Engineer: A histidine sits beside a proline on one helix of our target, the dimethylamine methyltransferase corrinoid protein from an unclassified Methanosarcina. The binder is a nanobody.

The target sequence, possibly a single domain, is: MKKGPNKMADIEGLLHEIADAVISCKQEKVLEEVEKAKAELPPEEIIEKGLSAGMNQVGILFERGKLFLPHVMMAADAMTAGVKLLEESMPTGTREKKPGVIVNGTVEGDVHEIGKSIVSTMAAICWF

The starting binder is: EVQLVESGGGLVQAGGSLRLSCVASGITIEDEMMAWYRQPPGNERDWVATIVEDRTLYADSVKGRFTVSRDNAKNTLYLQMNSLEPEDTATYYCWDLDNDIWGQGTLVTVSS

Predicted structure:
Amino acid sequence: MKKGPNKMADIEGLLHEIADAVISCKQEKVLEEVEKAKAELPPEEIIEKGLSAGMNQVGILFERGKLFLPHVMMAADAMTAGVKLLEESMPTGTREKKPGVIVNGTVEGDVHEIGKSIVSTMAAICWF
Amino acid sequence: EVQLVESGGGLVQAGGSLRLSCVASGITIEDEMMAWYRQPPGNERDWVATIVEDRTLYADSVKGRFTVSRDNAKNTLYLQMNSLEPEDTATYYCWDLDNDIWGQGTLVTVSS
């Protein structure tokens, strides 16, 4: 019987806080908010509507010249930390080992490769 | 009401140093993503440095010369600028990304 505006507002608030923490590159805040959200939401929703939503907004700010490549990478690190926290909470058989997350080598050069890499990382995350 | 107030700008010779301050009110900056931007005369606003949690980032043009820091007890963000060049002449702004609030700016003029 837990139906009502307070539960919807709490869920929206949890997802909003996660997205904001990714946008702000606050890795420790991401972990804190993801831990709270695990009690209320399935990992897929936390990833899609929290972590990935925040990272998508980072991409928009980057395209508008409000953020630069180091910010994008820092936000991606924060998002990746959140995903790893969710993976550790899952049974081992449901996690796929991945090569590494995209890093470093694209910092100096190719924005298109970074965009492709972010999409590839998000697709791999949503597999779970 | 959230406000950011920059100060510390002025006229300085090339090779000199300045320390800019950004005092925040209405928020506690300890947990905020804070940045310095600058707008050279007649040009667009450019990113200078960012601090979030314990991490800092710098534009290539200022690396090794500028240091961003904050004093949480004073609720103040700093930009230490060393080895200043005429190309560093600009109005410098602090930005709180989380609240999307900018200060009014402080002018730095570097003379040759």

How should I read the comparisons?

Analyst: Every structure and every effect on binding is computed, and none has been measured. Numbering runs sequentially along each chain, without an antibody scheme. Each step makes replacements in the binder and is compared with the best design so far.

Engineer: The first step is M33->S with E53->R. M33 in CDR1 lies against target S24, C25 and H71. E53 in CDR2 touches target K26 and E28 and hydrogen-bonds to the backbone of Q27 and E28. Does predicted binding improve?

Analyst: No, it is predicted to bind worse, with no reliable placement on the target. Arginine removes a like-charge pairing with target E28, but losing the methionine's packing or the glutamate's hydrogen bonds may cost more.

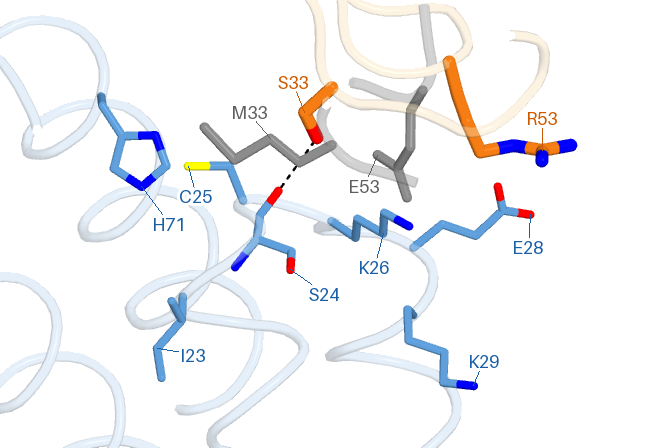
M33->S and E53->R near target S24, C25, K26, E28 and H71, with old side chains gray, new ones orange and target residues blue. Throughout, dashed lines are the polar contacts of just the one model drawn; the description keeps to bonds found in a majority of the models.

Engineer: R55 in CDR2 rests on target M74, while D98 in CDR3 hydrogen-bonds to target S24 and forms a salt bridge with K26. Do R55->Y and D98->Y bring stronger modeled binding?

Analyst: No, modeled binding weakens, and the new contacts are uncertain. Tyrosine cannot keep the salt bridge, which may contribute.

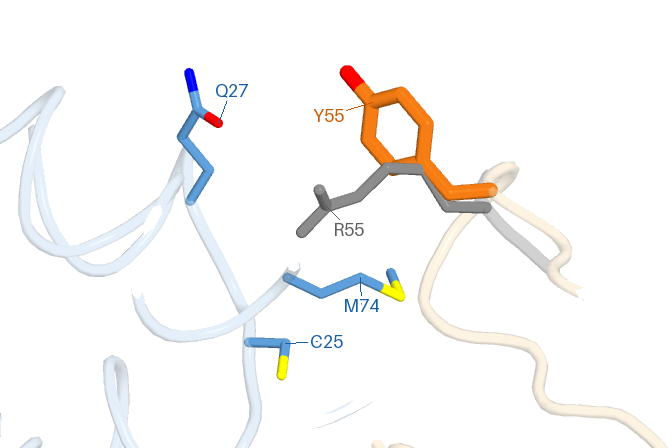
R55->Y beside target C25, Q27 and M74.

Engineer: At those same positions, tell me whether R55->V with D98->N helps or harms.

Analyst: It harms predicted binding, leaving no dependable arrangement. Asparagine keeps aspartate's shape without its charge, and valine may fall short of target M74.

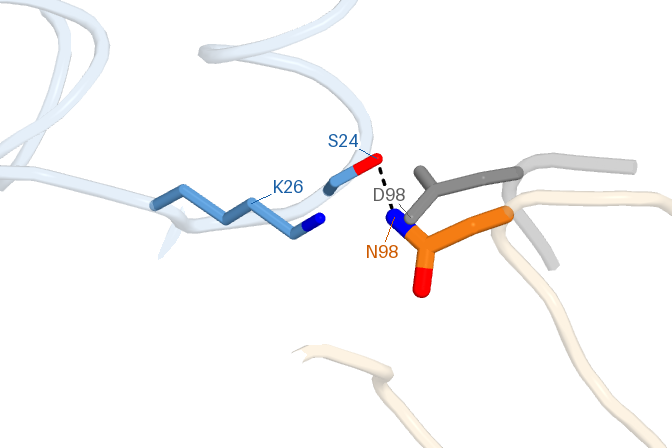
D98->N beside target S24 and K26.

Engineer: R55->H changes the M74 contact again, alongside D100->A in CDR3, where the aspartate only grazes target K66. Is this variant expected to be stronger?

Analyst: No, it is expected to be weaker. Its placement is unclear, though histidine's shorter reach is a possible cause.

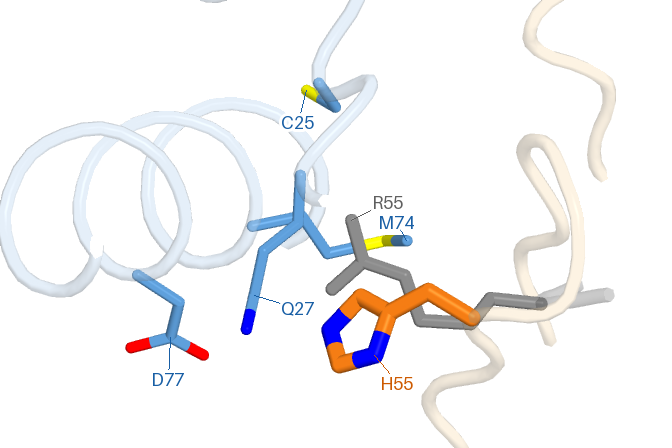
R55->H with target C25, Q27, M74 and D77.

Engineer: V52 in CDR2 nestles against target C25, K26 and M74, and its neighbor E53 bonds to the target backbone. Do V52->Q and E53->V improve the prediction?

Analyst: No, computed binding falls, and the binder has no clear position. Glutamine may be too long and polar for that niche, while valine offers no side-chain hydrogen bonds.

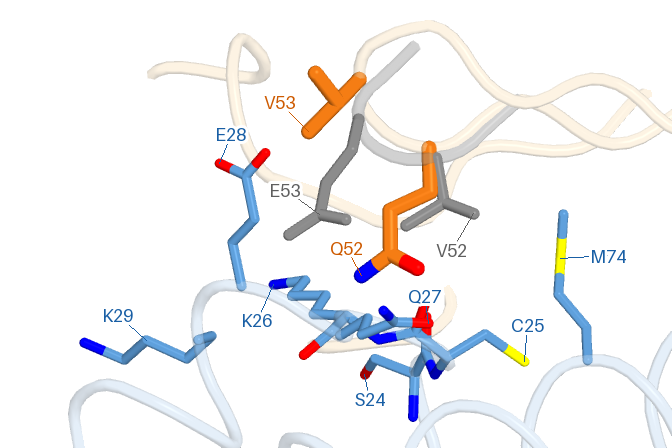
V52->Q and E53->V overlaid on the earlier pose, near target C25, K26, E28 and M74.

Engineer: V52->P alters that niche too, paired with L97->D in CDR3, where leucine leans on target I23 and S24. Does stronger predicted binding result?

Analyst: No, predicted binding weakens, with no trustworthy contacts to inspect. Proline could distort CDR2, and a charge beside target I23 could be costly.

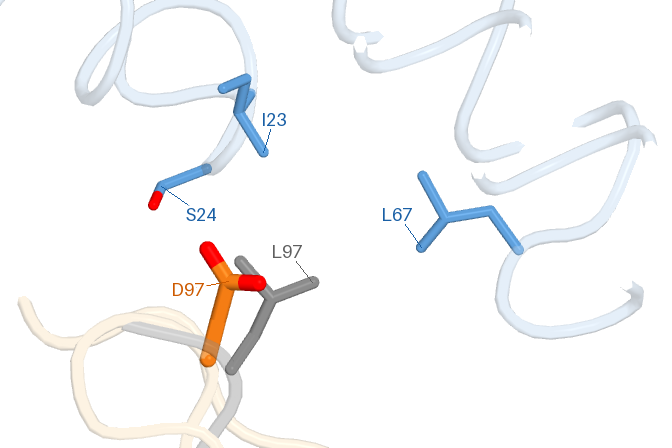
L97->D overlaid on the earlier pose, near target I23, S24 and L67.

Engineer: Does R55->D with D98->N help or harm? The old residues meet target M74, S24 and K26.

Analyst: It harms modeled binding, and the geometry is unresolved. Both variants carrying D98->N fare worse, but both also lose R55, so the salt bridge cannot be singled out.

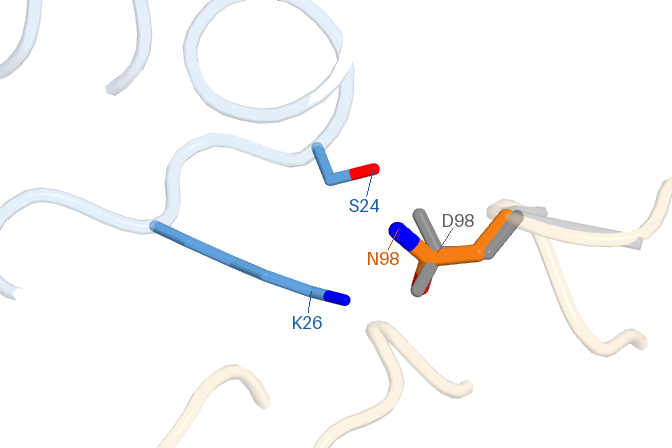
D98->N overlaid on the earlier pose, near target S24 and K26.

Engineer: Take R55->Y with D100->Y, at the contact with target M74 and the slight touch on K66. Is that a stronger binder in the model?

Analyst: No, the model makes it weaker and cannot place it convincingly. Two bulky rings may be hard to accommodate.

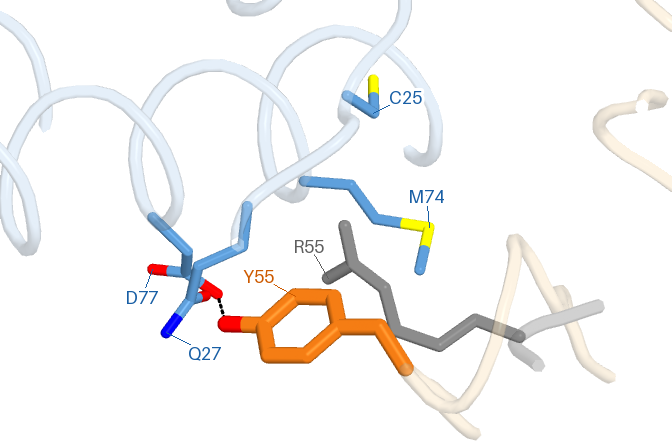
R55->Y with target C25, Q27, M74 and D77.

Engineer: Do smaller residues there, R55->V and D100->S, raise predicted binding?

Analyst: No, predicted binding drops, again without a settled arrangement. Since large and small residues both fare worse, losing the original side chains may matter more than bulk.

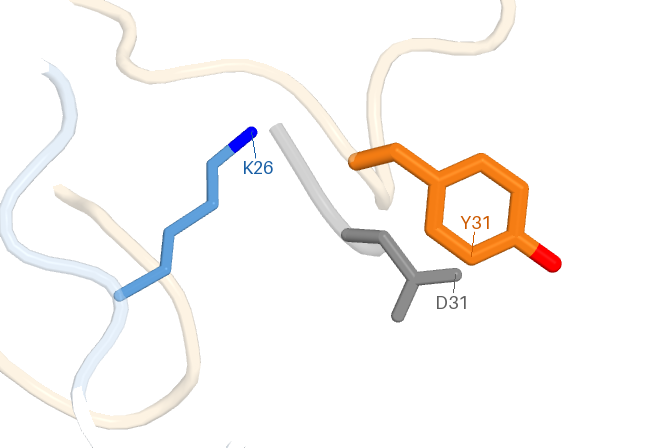
R55->V beside target C25, Q27 and M74.

Engineer: L57 in CDR2 covers target P70 and H71 and shares M74 with the binder's R55. Do R55->Q and L57->S strengthen computed binding?

Analyst: No, computed binding weakens. The new contacts are unknown, but serine would plausibly leave that largely nonpolar patch less covered.

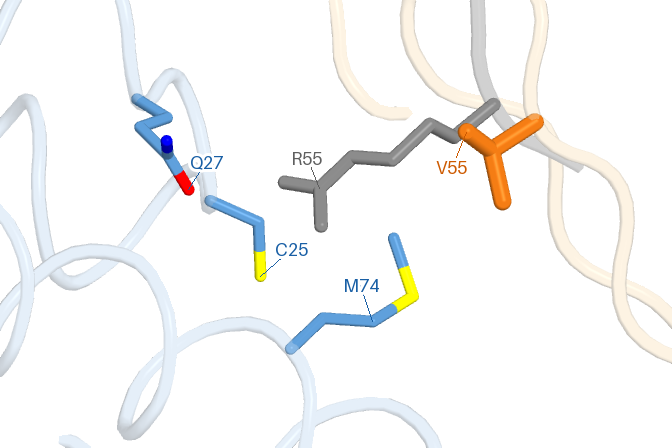
R55->V beside target C25, Q27 and M74.



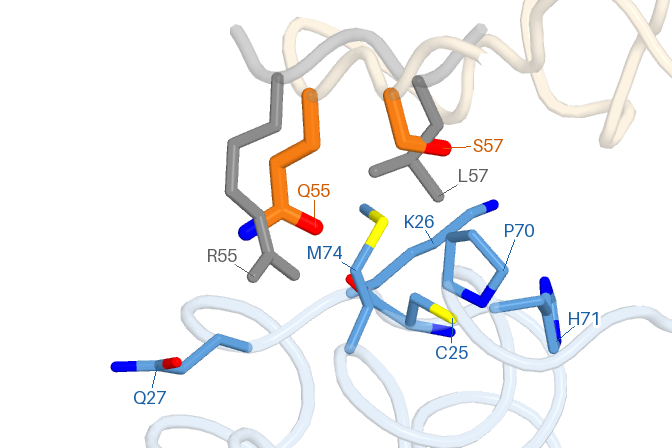
R55->Q and L57->S near target Q27, P70, H71 and M74.

Engineer: E53 holds the target backbone at Q27 and E28, and W95 in CDR3 lies along target K66. Does E53->R with W95->E help or harm?

Analyst: It harms, by prediction, and no clear complex emerges. The new charges look complementary to target E28 and K66, but may not repay lost hydrogen bonds and aromatic packing.

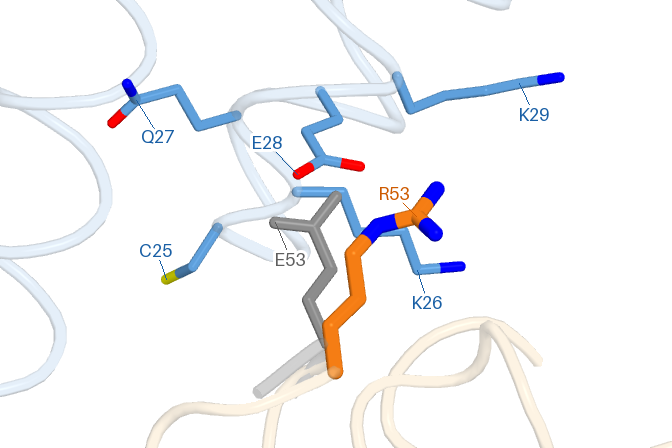
E53->R overlaid on the earlier pose, near target K26, Q27, E28 and K29.

Engineer: V52 and R55 both touch target M74. Is the variant with V52->D and R55->K predicted to be stronger?

Analyst: No, it is a weaker predicted binder, of uncertain orientation. Lysine preserves the positive charge, but partly burying aspartate beside target C25 and M74 is probably unfavorable.

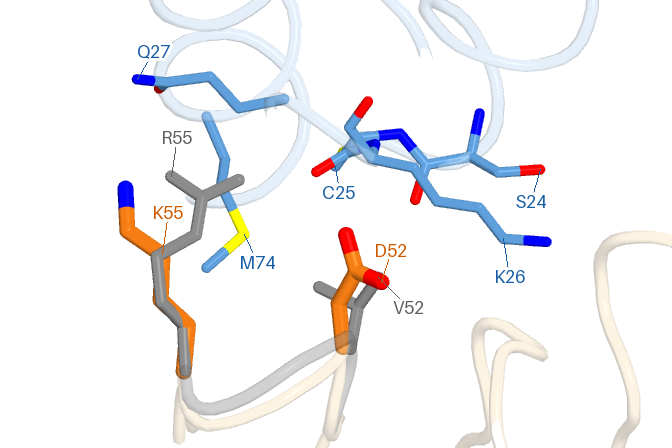
V52->D and R55->K overlaid on the earlier pose, near target C25, K26 and M74.

Engineer: Now V52->D comes with D31->N in CDR1, where D31 makes a backbone hydrogen bond to target K26. Does modeled binding go up?

Analyst: No, modeled binding goes down, with no firm placement. A backbone bond should tolerate asparagine, so I suspect V52->D, although it never appears alone.

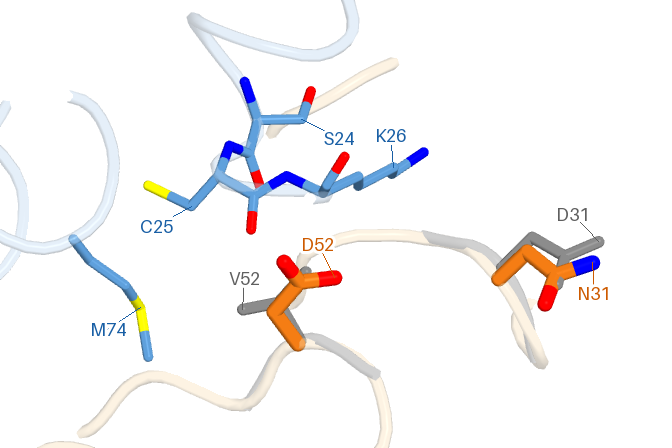
V52->D and D31->N overlaid on the earlier pose, near target C25, K26 and M74.

Engineer: L97 touches target I23 and S24, and D98 bonds to target S24 and K26. Do L97->H and D98->E bring stronger predicted binding?

Analyst: Yes, stronger binding is predicted, and both carry forward. H97 keeps the leucine's partners, while E98 only brushes target S24. The binder's E32 takes over the salt bridge to target K26, as D31 loses its backbone bond and W95 leaves target K66. These mixed changes do not clearly explain the gain.

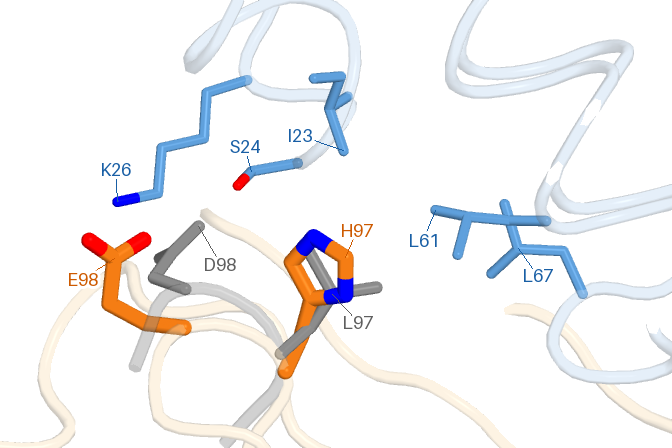
L97->H and D98->E near target I23, S24, K26 and L67.

Engineer: T50 in CDR2 touches target H71 and hydrogen-bonds to it, and E98 has that faint contact with target S24. Does T50->Y with E98->D help or harm?

Analyst: It helps predicted binding greatly, giving a new best design so far. Y50 lies against target P70, while the restored D98 has no steady partner. R55 gains contact with target Q27 and a hydrogen bond to the M74 backbone, and L57 reaches target M73. The binder's E32 loses its salt bridge, and framework W47 loses its contact with target F68 and its bond to H71. Aromatic rings pack well on proline, so tyrosine plausibly drives the gain, though the two replacements are not separated.

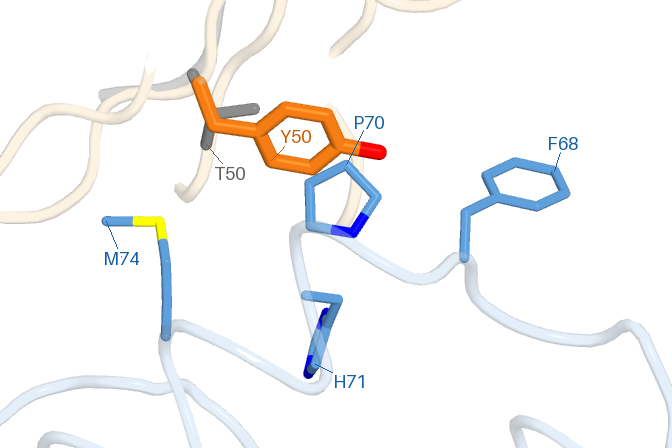
T50->Y near target F68, P70, H71 and M74, with the earlier binder overlaid on the variant's pose.

Engineer: E53 still bonds to the backbone of target Q27 and E28, and L57 now covers target P70, M73 and M74. Is the variant with E53->D and L57->M expected to be stronger?

Analyst: No, it is expected to be far weaker and cannot be placed reliably, so neither replacement stays. Both look conservative, but aspartate is one carbon shorter and may miss the backbone, while flexible methionine may fit less snugly than a branched residue.

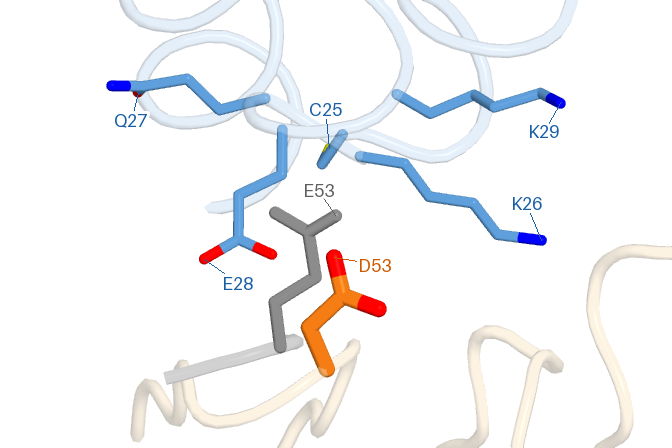
E53->D beside target K26, Q27, E28 and K29.

Engineer: L57 has those same partners, and H97 by now touches target H71 and hydrogen-bonds to it. Do L57->V and H97->L improve computed binding?

Analyst: Yes, computed binding goes up, and both are kept. V57 touches only target M74, L97 rests on target H71 without the hydrogen bond, and Y50 gains contact with that histidine too. The smaller valine may give the tyrosine room to settle, though leucine could equally contribute.

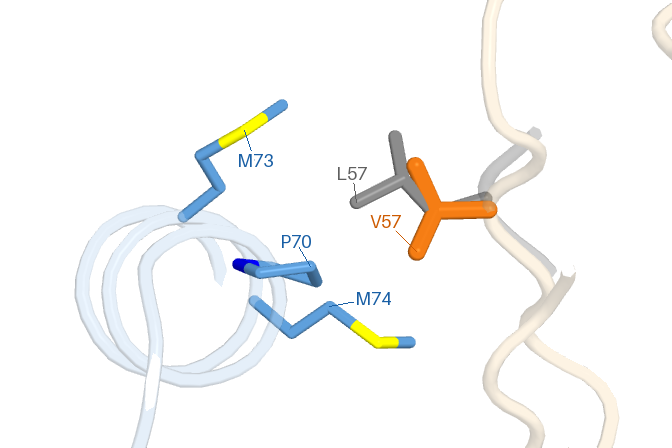
L57->V beside target P70, M73 and M74.

Engineer: In this design D31 again has its backbone bond to target K26, and L97 sits on target H71. Do D31->K and L97->F bring stronger predicted binding?

Analyst: No, predicted binding about matches the best design so far, which stays. K31 keeps the backbone bond, and F97 spreads over target I23, S24, L67 and H71. The binder's M33, W47 and Y50 gain target S24, F68 and M74, respectively. However, Y50 leaves target H71, and target M74 loses its contact with V52 and its bond to R55. The gains and losses may cancel.

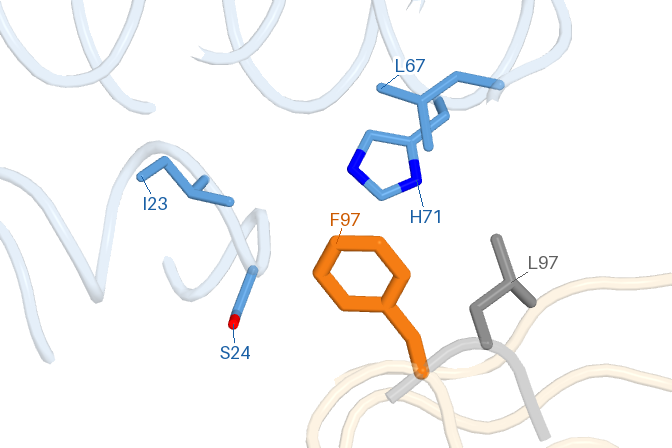
L97->F beside target I23, S24, L67 and H71.

Engineer: Which design comes out best overall?

Analyst: The one carrying T50->Y and L57->V, with positions 97 and 98 back at their starting residues. It is predicted to bind far better than the start, with moderate confidence in its interface.

Its sequence is: EVQLVESGGGLVQAGGSLRLSCVASGITIEDEMMAWYRQPPGNERDWVAYIVEDRTVYADSVKGRFTVSRDNAKNTLYLQMNSLEPEDTATYYCWDLDNDIWGQGTLVTVSS

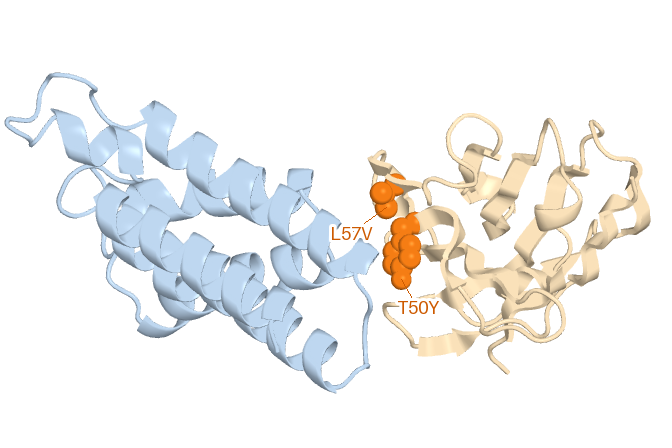
The whole final complex, with the target pale blue, the binder pale orange and side chains that differ from the start as orange spheres.

Engineer: So what does this target want from a binder?

Analyst: The predictions favor nonpolar cover over target P70, H71 and M74, largely from CDR2. That means an aromatic ring at binder position 50 and compact branched residues at 52 and 57, supported by M33, W47 and L97, with W95 on target F68.

They also favor long polar side chains beside that patch. In the final model, E53 hydrogen-bonds to the backbone of target Q27, E28 and K29. R55 bonds to target Q27 and the backbone of C25 and M74, and forms a salt bridge with D77.

Replacements come in pairs throughout, so individual blame is tentative. Still, the predictions argue against replacing the binder's R55, shortening E53 or reversing its charge, and putting polar residues or proline at 52. They favor keeping the reach of E53 and R55 around a closely fitted nonpolar center.